# Designing a nanobody against a Hyphomicrobiales esterase

The target is an esterase from the bacterial order Hyphomicrobiales.

Target sequence: MTRTLILPGFRGSFGDHWQAHWLRDDPRAVLVEQDDWERPDLDLWNARLQEVLATTDKALLVAHSLGCLLAARIASSPLAGRVKGAFLVAPCDPALTEKLHPGAIRFGALPEKRLSFPSMLVASRSDPYMQFNEARRLAAAWGSSLVDLGPQGHINVKSGFGRWPMGYRLASLLSRERGRSKSAVGAPQPTSHGAEGPSFRSPLT

The binder is a 113-residue nanobody (VHH), starting from: QVQLQESGGGLVQPGGSLRLSCAASGTTVSDIALGWYRQAPGKERELVASITSEGSAAYAESVEGRFTISRDNVKNTLYLQMNSLKPEDTAMYYCRDYKTKSWGQGTQVTVSS

Modelled complex:
Amino acid sequence: MTRTLILPGFRGSFGDHWQAHWLRDDPRAVLVEQDDWERPDLDLWNARLQEVLATTDKALLVAHSLGCLLAARIASSPLAGRVKGAFLVAPCDPALTEKLHPGAIRFGALPEKRLSFPSMLVASRSDPYMQFNEARRLAAAWGSSLVDLGPQGHINVKSGFGRWPMGYRLASLLSRERGRSKSAVGAPQPTSHGAEGPSFRSPLT
Amino acid sequence: QVQLQESGGGLVQPGGSLRLSCAASGTTVSDIALGWYRQAPGKERELVASITSEGSAAYAESVEGRFTISRDNVKNTLYLQMNSLKPEDTAMYYCRDYKTKSWGQGTQVTVSS
Repeated sequence: MTRTLILPGFRGSFGDHWQAHWLRDDPRAVLVEQDDWERPDLDLWNARLQEVLATTDKALLVAHSLGCLLAARIASSPLAGRVKGAFLVAPCDPALTEKLHPGAIRFGALPEKRLSFPSMLVASRSDPYMQFNEARRLAAAWGSSLVDLGPQGHINVKSGFGRWPMGYRLASLLSRERGRSKSAVGAPQPTSHGAEGPSFRSPLT
Repeated sequence: QVQLQESGGGLVQPGGSLRLSCAASGTTVSDIALGWYRQAPGKERELVASITSEGSAAYAESVEGRFTISRDNVKNTLYLQMNSLKPEDTAMYYCRDYKTKSWGQGTQVTVSS
């Protein structure tokens, strides 16, 4: 049974956040609890995610912001093989996040190693936590298919992302992309899971 | 209360083998996820291998192909078979019960010529 692991970012994803709705809407979804959402620490967050993955046979990661960096960190874990896909929404640049919130996070440098599992990176052209050209470069480095949502802020409540039905459809394309990458056509896509499919043609912008 | 007791460590030459045991009481190894961790002096404790309640095993890249995690439901015991041991495998080895978040006391493995 594939479990959906929700990975929030700074200050968690509560109330009307699209991840909070995902937790309510999907009976397979589980929040990966962290001890302190106000002082994110990548080593501590990684330890908690590893504990959850240790009890999980198959996982889909659904991450936002700093949660995307946690998902990238778990790719180096012994448990990475249990991750069957990662839906990575609005990853943040730790240096830019530190400038906006001095002393708040301990996340180190932006990880650039290729991820060992299929992934989709959903980016906004107006994200104050990540320049779009950096998001494109990160998707290439990670081997993620890239979804360009246009100018959608940090893809959070403030930018209009409460209940987000398109997010469920995009994540389902990640599963279909995994299945089709083994087809008789054979050729991998130019991005690791970039596709001719709707995942690269999100909103008309 | 869950209690975990590791055994089977010792001194061994490079290329040798050891089998670690973790005897459990207060819990049933067949119903839970379990893991082996190790900690070298001055380093953080790291995951070596884990096994889910359904039997799915995962391994650290540094030990894959050399180590095998398993359990014996009759003896209520978790095992780590360690083959082709290297000096960098030298550490205190701990078993972990993920349900109760319990640790054993550890068993020392020393690999040196």

The site combines the target's helical residues Arg48, Glu51, Ala54, Thr55 and Arg82 with its loop residues Thr56, Asp57, Pro78 and Leu79. Numbering is sequential along each chain, not by an antibody scheme, and residues below are the binder's unless marked as the target's.

Initially, the binding loop CDR2 faces target Asp57 and Arg82, while CDR3 meets target Glu51, Ala54 and Thr55. Ala33 in CDR1 rests against target Thr55, and framework Leu47 covers target Pro78 and Leu79. All structures and binding outcomes described here are computed, not measured.

## CDR2 beside target Asp57 and Arg82

The first mutant is Ser56Thr + Ala57Thr. Ser56 makes a backbone hydrogen bond to target Arg82, which Ala57 only grazes. The pair is expected to enhance affinity, and the mutant becomes the current lead. Thr56 keeps the backbone bond and also lies against target Asp57, hydrogen bonding to it, while Glu54's negative charge no longer sits close to that aspartate. Thr57 remains peripheral, so position 56 is the likelier contributor.

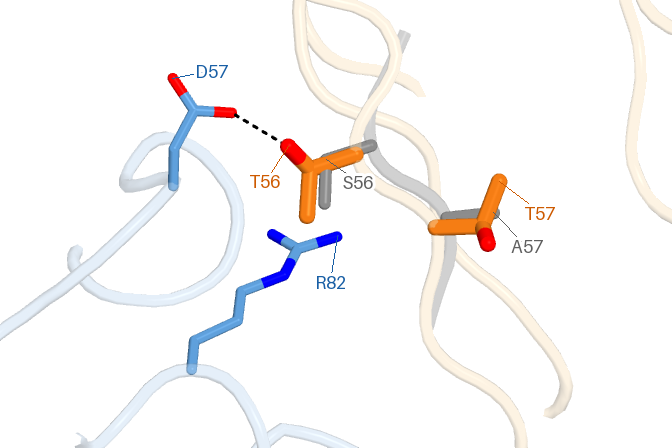
Ser56Thr + Ala57Thr beside target Asp57 and Arg82, with old side chains gray, new ones orange and target residues blue. Here and below, any dashes link polar atoms that lie close in one sampled model; the discussion ignores those that don't recur across predictions.

## Across CDR2 and CDR3

Ser50Pro + Tyr59Met + Lys101Asp replaces a serine that hydrogen bonds to target Arg82, along with residues that brush target Pro78 and Glu51, respectively. It ranks far lower than the current lead, and no reliable complex is predicted. Proline lacks the hydroxyl and constrains the backbone, which may contribute.

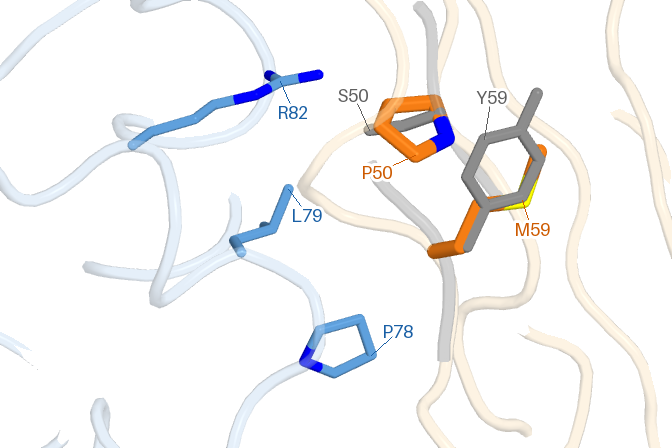
Ser50Pro + Tyr59Met overlaid on the lead's pose, near target Pro78, Leu79 and Arg82.

In Ala58Glu + Tyr98Lys, the original alanine lightly touches target Pro78, Leu79 and Arg82, and the tyrosine rests on target Ala54. These edits are expected to reduce affinity sharply, and the binder's placement becomes uncertain. Both bring charge toward nonpolar groups, where shedding water could be costly.

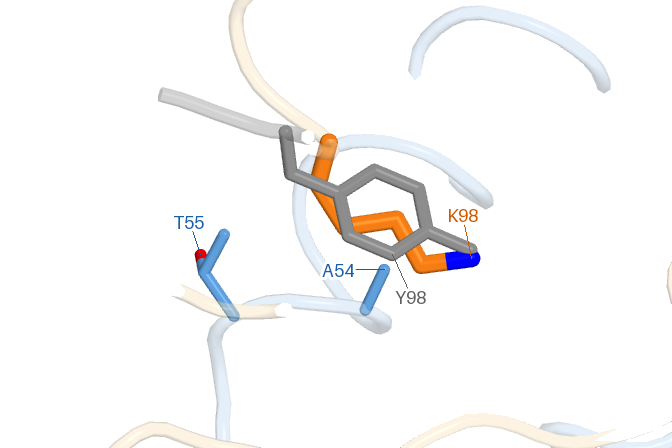
Tyr98Lys overlaid on the lead's pose, beside target Ala54 and Thr55.

Thr57Trp + Ala58Tyr changes two residues at the interface rim: both skim target Arg82, and Ala58 also skims target Pro78 and Leu79. The mutant ranks much lower, with no convincing binding geometry. Two aromatic rings may need more room than this rim offers.

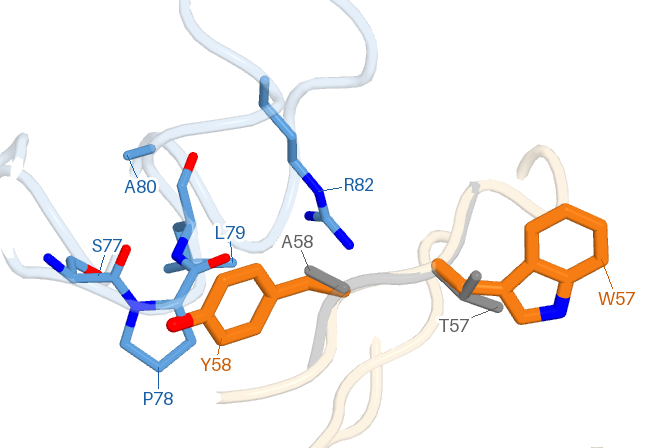
Thr57Trp + Ala58Tyr superimposed on the lead, near target Pro78, Leu79 and Arg82.

Thr56Ser + Tyr98Ala alters the threonine bonded to target Asp57 and Arg82 and the ring lying on target Ala54. A large reduction in affinity is expected, and no dependable pose emerges. Since the starting design docks with Ser56, losing the ring is the stronger suspect, though both edits may matter.

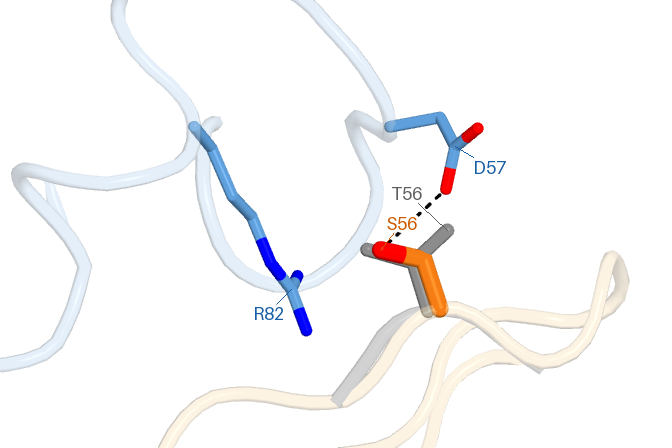
Thr56Ser beside target Asp57 and Arg82.

Ser50Gln + Thr52Ser + Tyr98Met involves Ser50's bond to target Arg82, Thr52's hydrogen bond and packing with target Asp57, and Tyr98's contact with target Ala54. It ranks far below the current lead and cannot be placed with confidence. The CDR2 replacements are still polar, so length and shape may matter as well as chemical class.

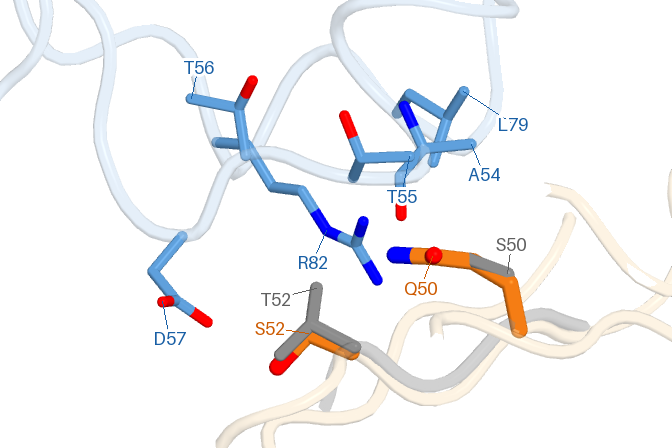
Ser50Gln + Thr52Ser overlaid on the lead's pose, near target Ala54, Asp57 and Arg82.

In Ser50Gln + Ile51Met + Thr57Phe, all three original residues meet target Arg82, the serine by hydrogen bond and the others marginally. The combination is expected to reduce affinity greatly. No trustworthy complex shows why, but longer or bulkier side chains could crowd the arginine.

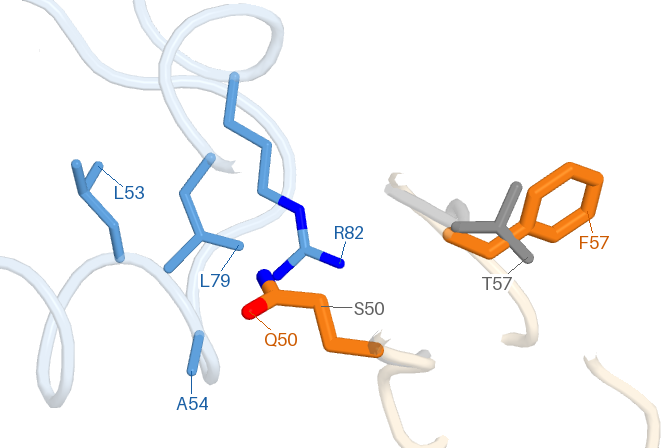
Ser50Gln + Thr57Phe superimposed on the lead, near target Ala54, Leu79 and Arg82.

Glu54Leu + Arg96Ser + Tyr98Asp replaces the glutamate lying against target Asp57, the arginine salt-bridged to target Glu51, and the tyrosine on target Ala54. This mutant ranks much lower and lacks a credible pose. Removing a positive charge and adding a negative one near target Glu51 plausibly turns attraction into repulsion.

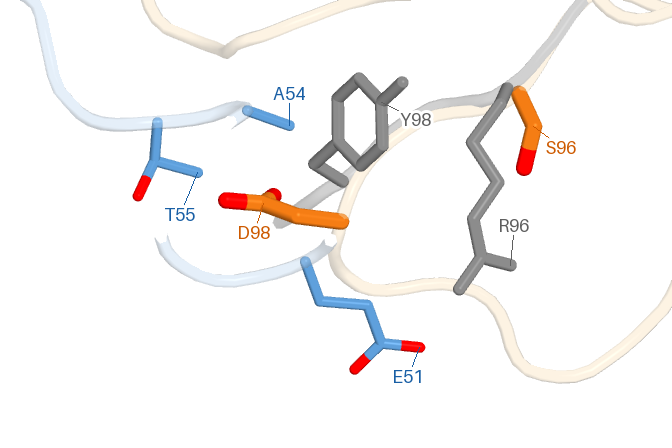
Arg96Ser + Tyr98Asp overlaid on the lead's pose, beside target Glu51, Ala54 and Thr55.

## CDR2 facing target Ala54, Asp57 and Arg82

Ser50Glu + Glu54Tyr + Thr57Trp changes the serine bonded to target Arg82, the glutamate against target Asp57, and the threonine that grazes target Arg82. It is expected to reduce affinity steeply, with no well-defined complex. Glutamate could in principle pair with the arginine, but its length, or the two added rings, may prevent a fit.

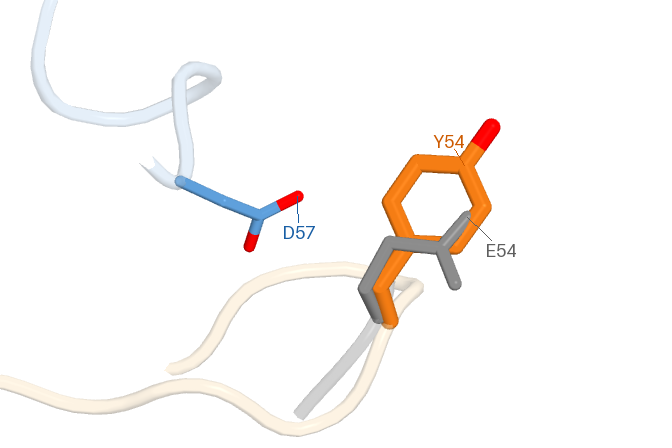
Glu54Tyr superimposed on the lead, beside target Asp57.

Ser50Asn + Ser53Arg + Thr56Asn changes the serine bonded to target Arg82, a serine with no persistent contact, and the threonine bonded to target Asp57 and Arg82. It is expected to enhance affinity greatly and becomes the current lead, with Thr57 carried along.

Asn50 still bonds to target Arg82, adds a hydrogen bond to the backbone of target Ala54, and nestles against target Ala54 and Leu79. Asn56 preserves its predecessor's hydrogen bonds but not its packing. Arg53 finds no steady partner, and Glu54's charge is again near target Asp57. The contacts suggest that Asn50 supplies the gain by bridging neighboring parts of the site, although no mutant isolates it.

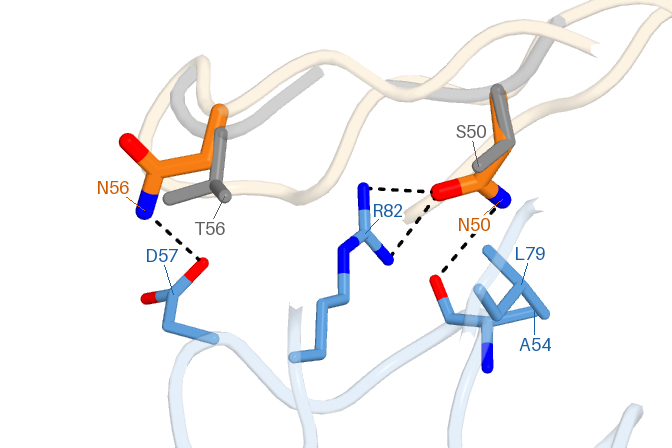
Ser50Asn + Thr56Asn among target Ala54, Asp57, Leu79 and Arg82.

Asn50Ser + Glu54Asp + Asn56Ser edits that bridge between target Ala54, Leu79 and Arg82, together with two residues that meet target Asp57. The mutant ranks far lower than the current lead. Both serines keep only their bonds to target Arg82, while Asp54 loses the packing against target Asp57 but remains near its like charge. The thinner network probably explains the drop, which the retained Arg53 does not prevent.

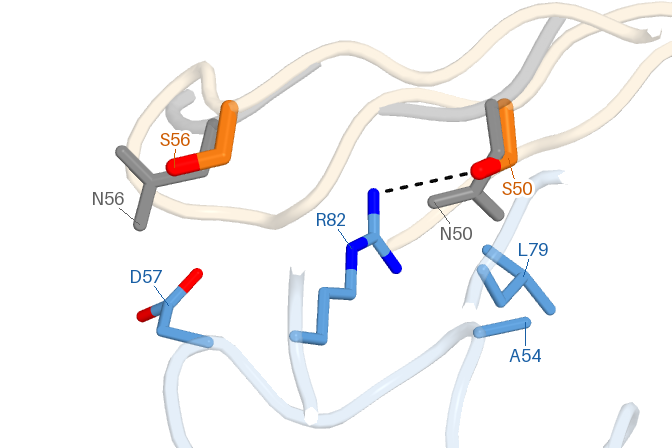
Asn50Ser + Asn56Ser among target Ala54, Asp57, Leu79 and Arg82.

## CDR1 and the CDR2 surface

In Ala33Ile + Asn56Val, the alanine sits against target Thr55, and the asparagine bonds to target Asp57 and Arg82. Affinity is expected to be much reduced, and the docking is unresolved. Isoleucine may crowd the threonine, and valine's side chain cannot hydrogen bond to the aspartate.

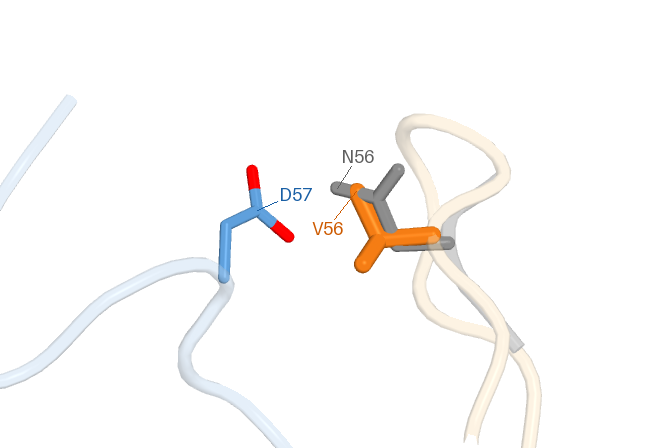
Asn56Val beside target Asp57.

Asn50Val + Glu54His exchanges the amide bonded to target Ala54 and Arg82 and the acid beside target Asp57. It ranks far lower, yielding no reliable arrangement. Any relief of charge repulsion may be outweighed by the loss of hydrogen bonding at position 50.

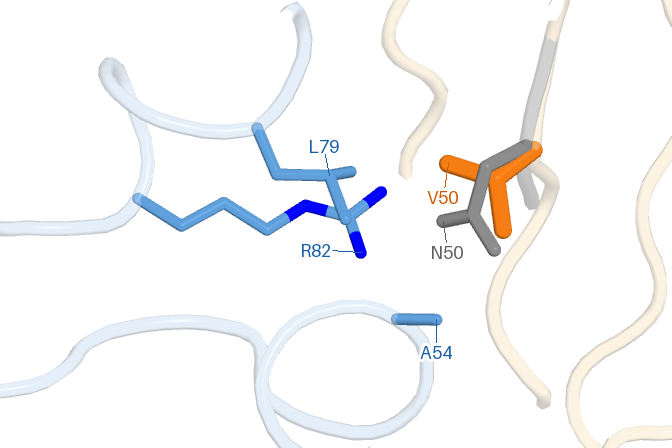
Asn50Val overlaid on the lead's pose, near target Ala54, Leu79 and Arg82.

Asn50Tyr + Thr57Ser replaces the same bridging amide and the threonine brushing target Arg82. The pair is expected to reduce affinity substantially, leaving the binding mode uncertain. Tyrosine can hydrogen bond, but its ring is probably too large for the space asparagine occupies.

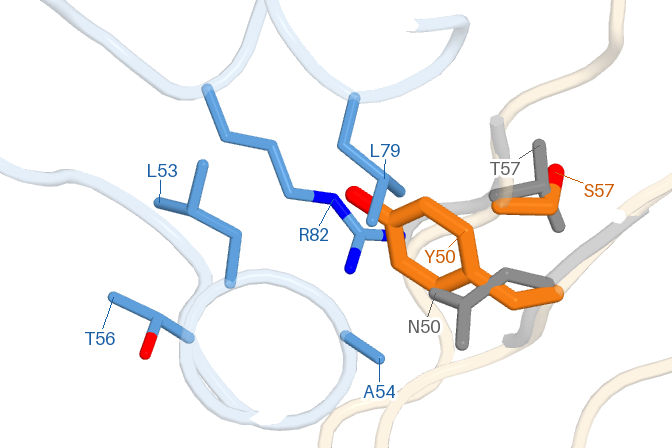
Asn50Tyr + Thr57Ser superimposed on the lead, near target Ala54, Leu79 and Arg82.

With Asn50Leu + Thr52Ser, the contacts at stake are Asn50's with target Ala54, Leu79 and Arg82, and Thr52's with target Asp57. The mutant ranks much lower and has no secure placement. Leucine resembles asparagine in shape, which suggests that polarity matters here, though Thr52's lost methyl group could also count.

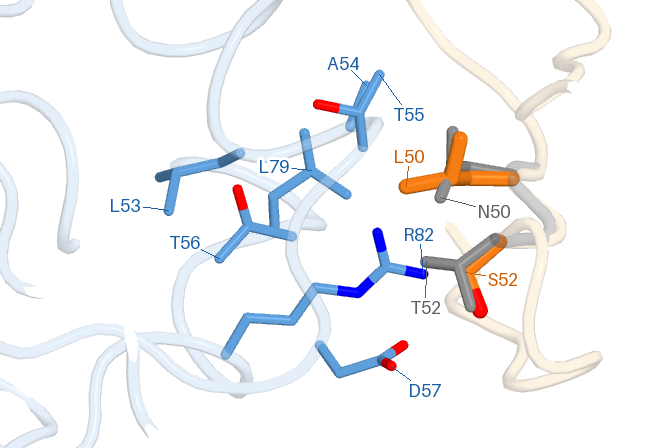
Asn50Leu + Thr52Ser overlaid on the lead's pose, near target Ala54, Asp57, Leu79 and Arg82.

Glu54Ile + Asn56Thr + Tyr59Asn alters two neighbors of target Asp57 and a tyrosine that just reaches target Pro78. A large reduction in affinity is expected, without a convincing complex. Thr56 is tolerated in an earlier lead, pointing toward the other edits, but the contacts do not settle the cause.

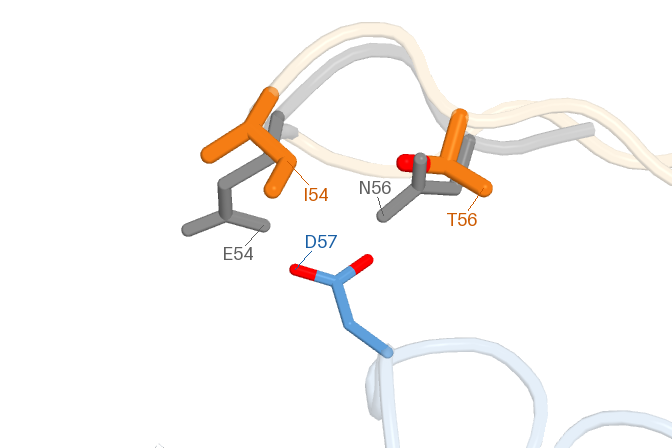
Glu54Ile + Asn56Thr superimposed on the lead, beside target Asp57.

## The whole interface

The best design overall carries Ser50Asn + Ser53Arg + Ser56Asn + Ala57Thr relative to the start. It ranks far higher than the starting nanobody, and its interface is predicted with moderate confidence.

Final sequence: QVQLQESGGGLVQPGGSLRLSCAASGTTVSDIALGWYRQAPGKERELVANITREGNTAYAESVEGRFTISRDNVKNTLYLQMNSLKPEDTAMYYCRDYKTKSWGQGTQVTVSS

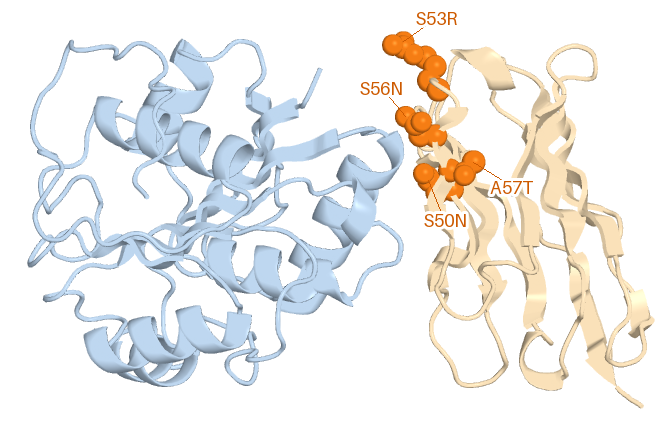
The final complex, with the target pale blue, the binder pale orange and side chains that differ from the start as orange spheres.

The predictions favor compact, polar side chains in CDR2: asparagine at position 50 to link target Ala54, Leu79 and Arg82, with Thr52 and asparagine or threonine at 56 bonding to target Asp57. Around them, every lead keeps a small Ala33 on target Thr55, a nonpolar Leu47 on target Pro78 and Leu79, a positive Arg96 at target Glu51, and an aromatic Tyr98 over target Ala54.

The predictions disfavor mutants with nonpolar, long or bulky residues at position 50, aromatic rings at 57 and 58, or a replaced Tyr98, though these edits always come in combination. Like charges remain between Glu54 and target Asp57 and between Lys101 and target Arg48, yet every mutant changing either binder residue ranks far lower, possibly through its other edits. On this evidence, the favored binder offers short hydrogen-bonding side chains at the center of the site and preserves the packing and salt bridge around them.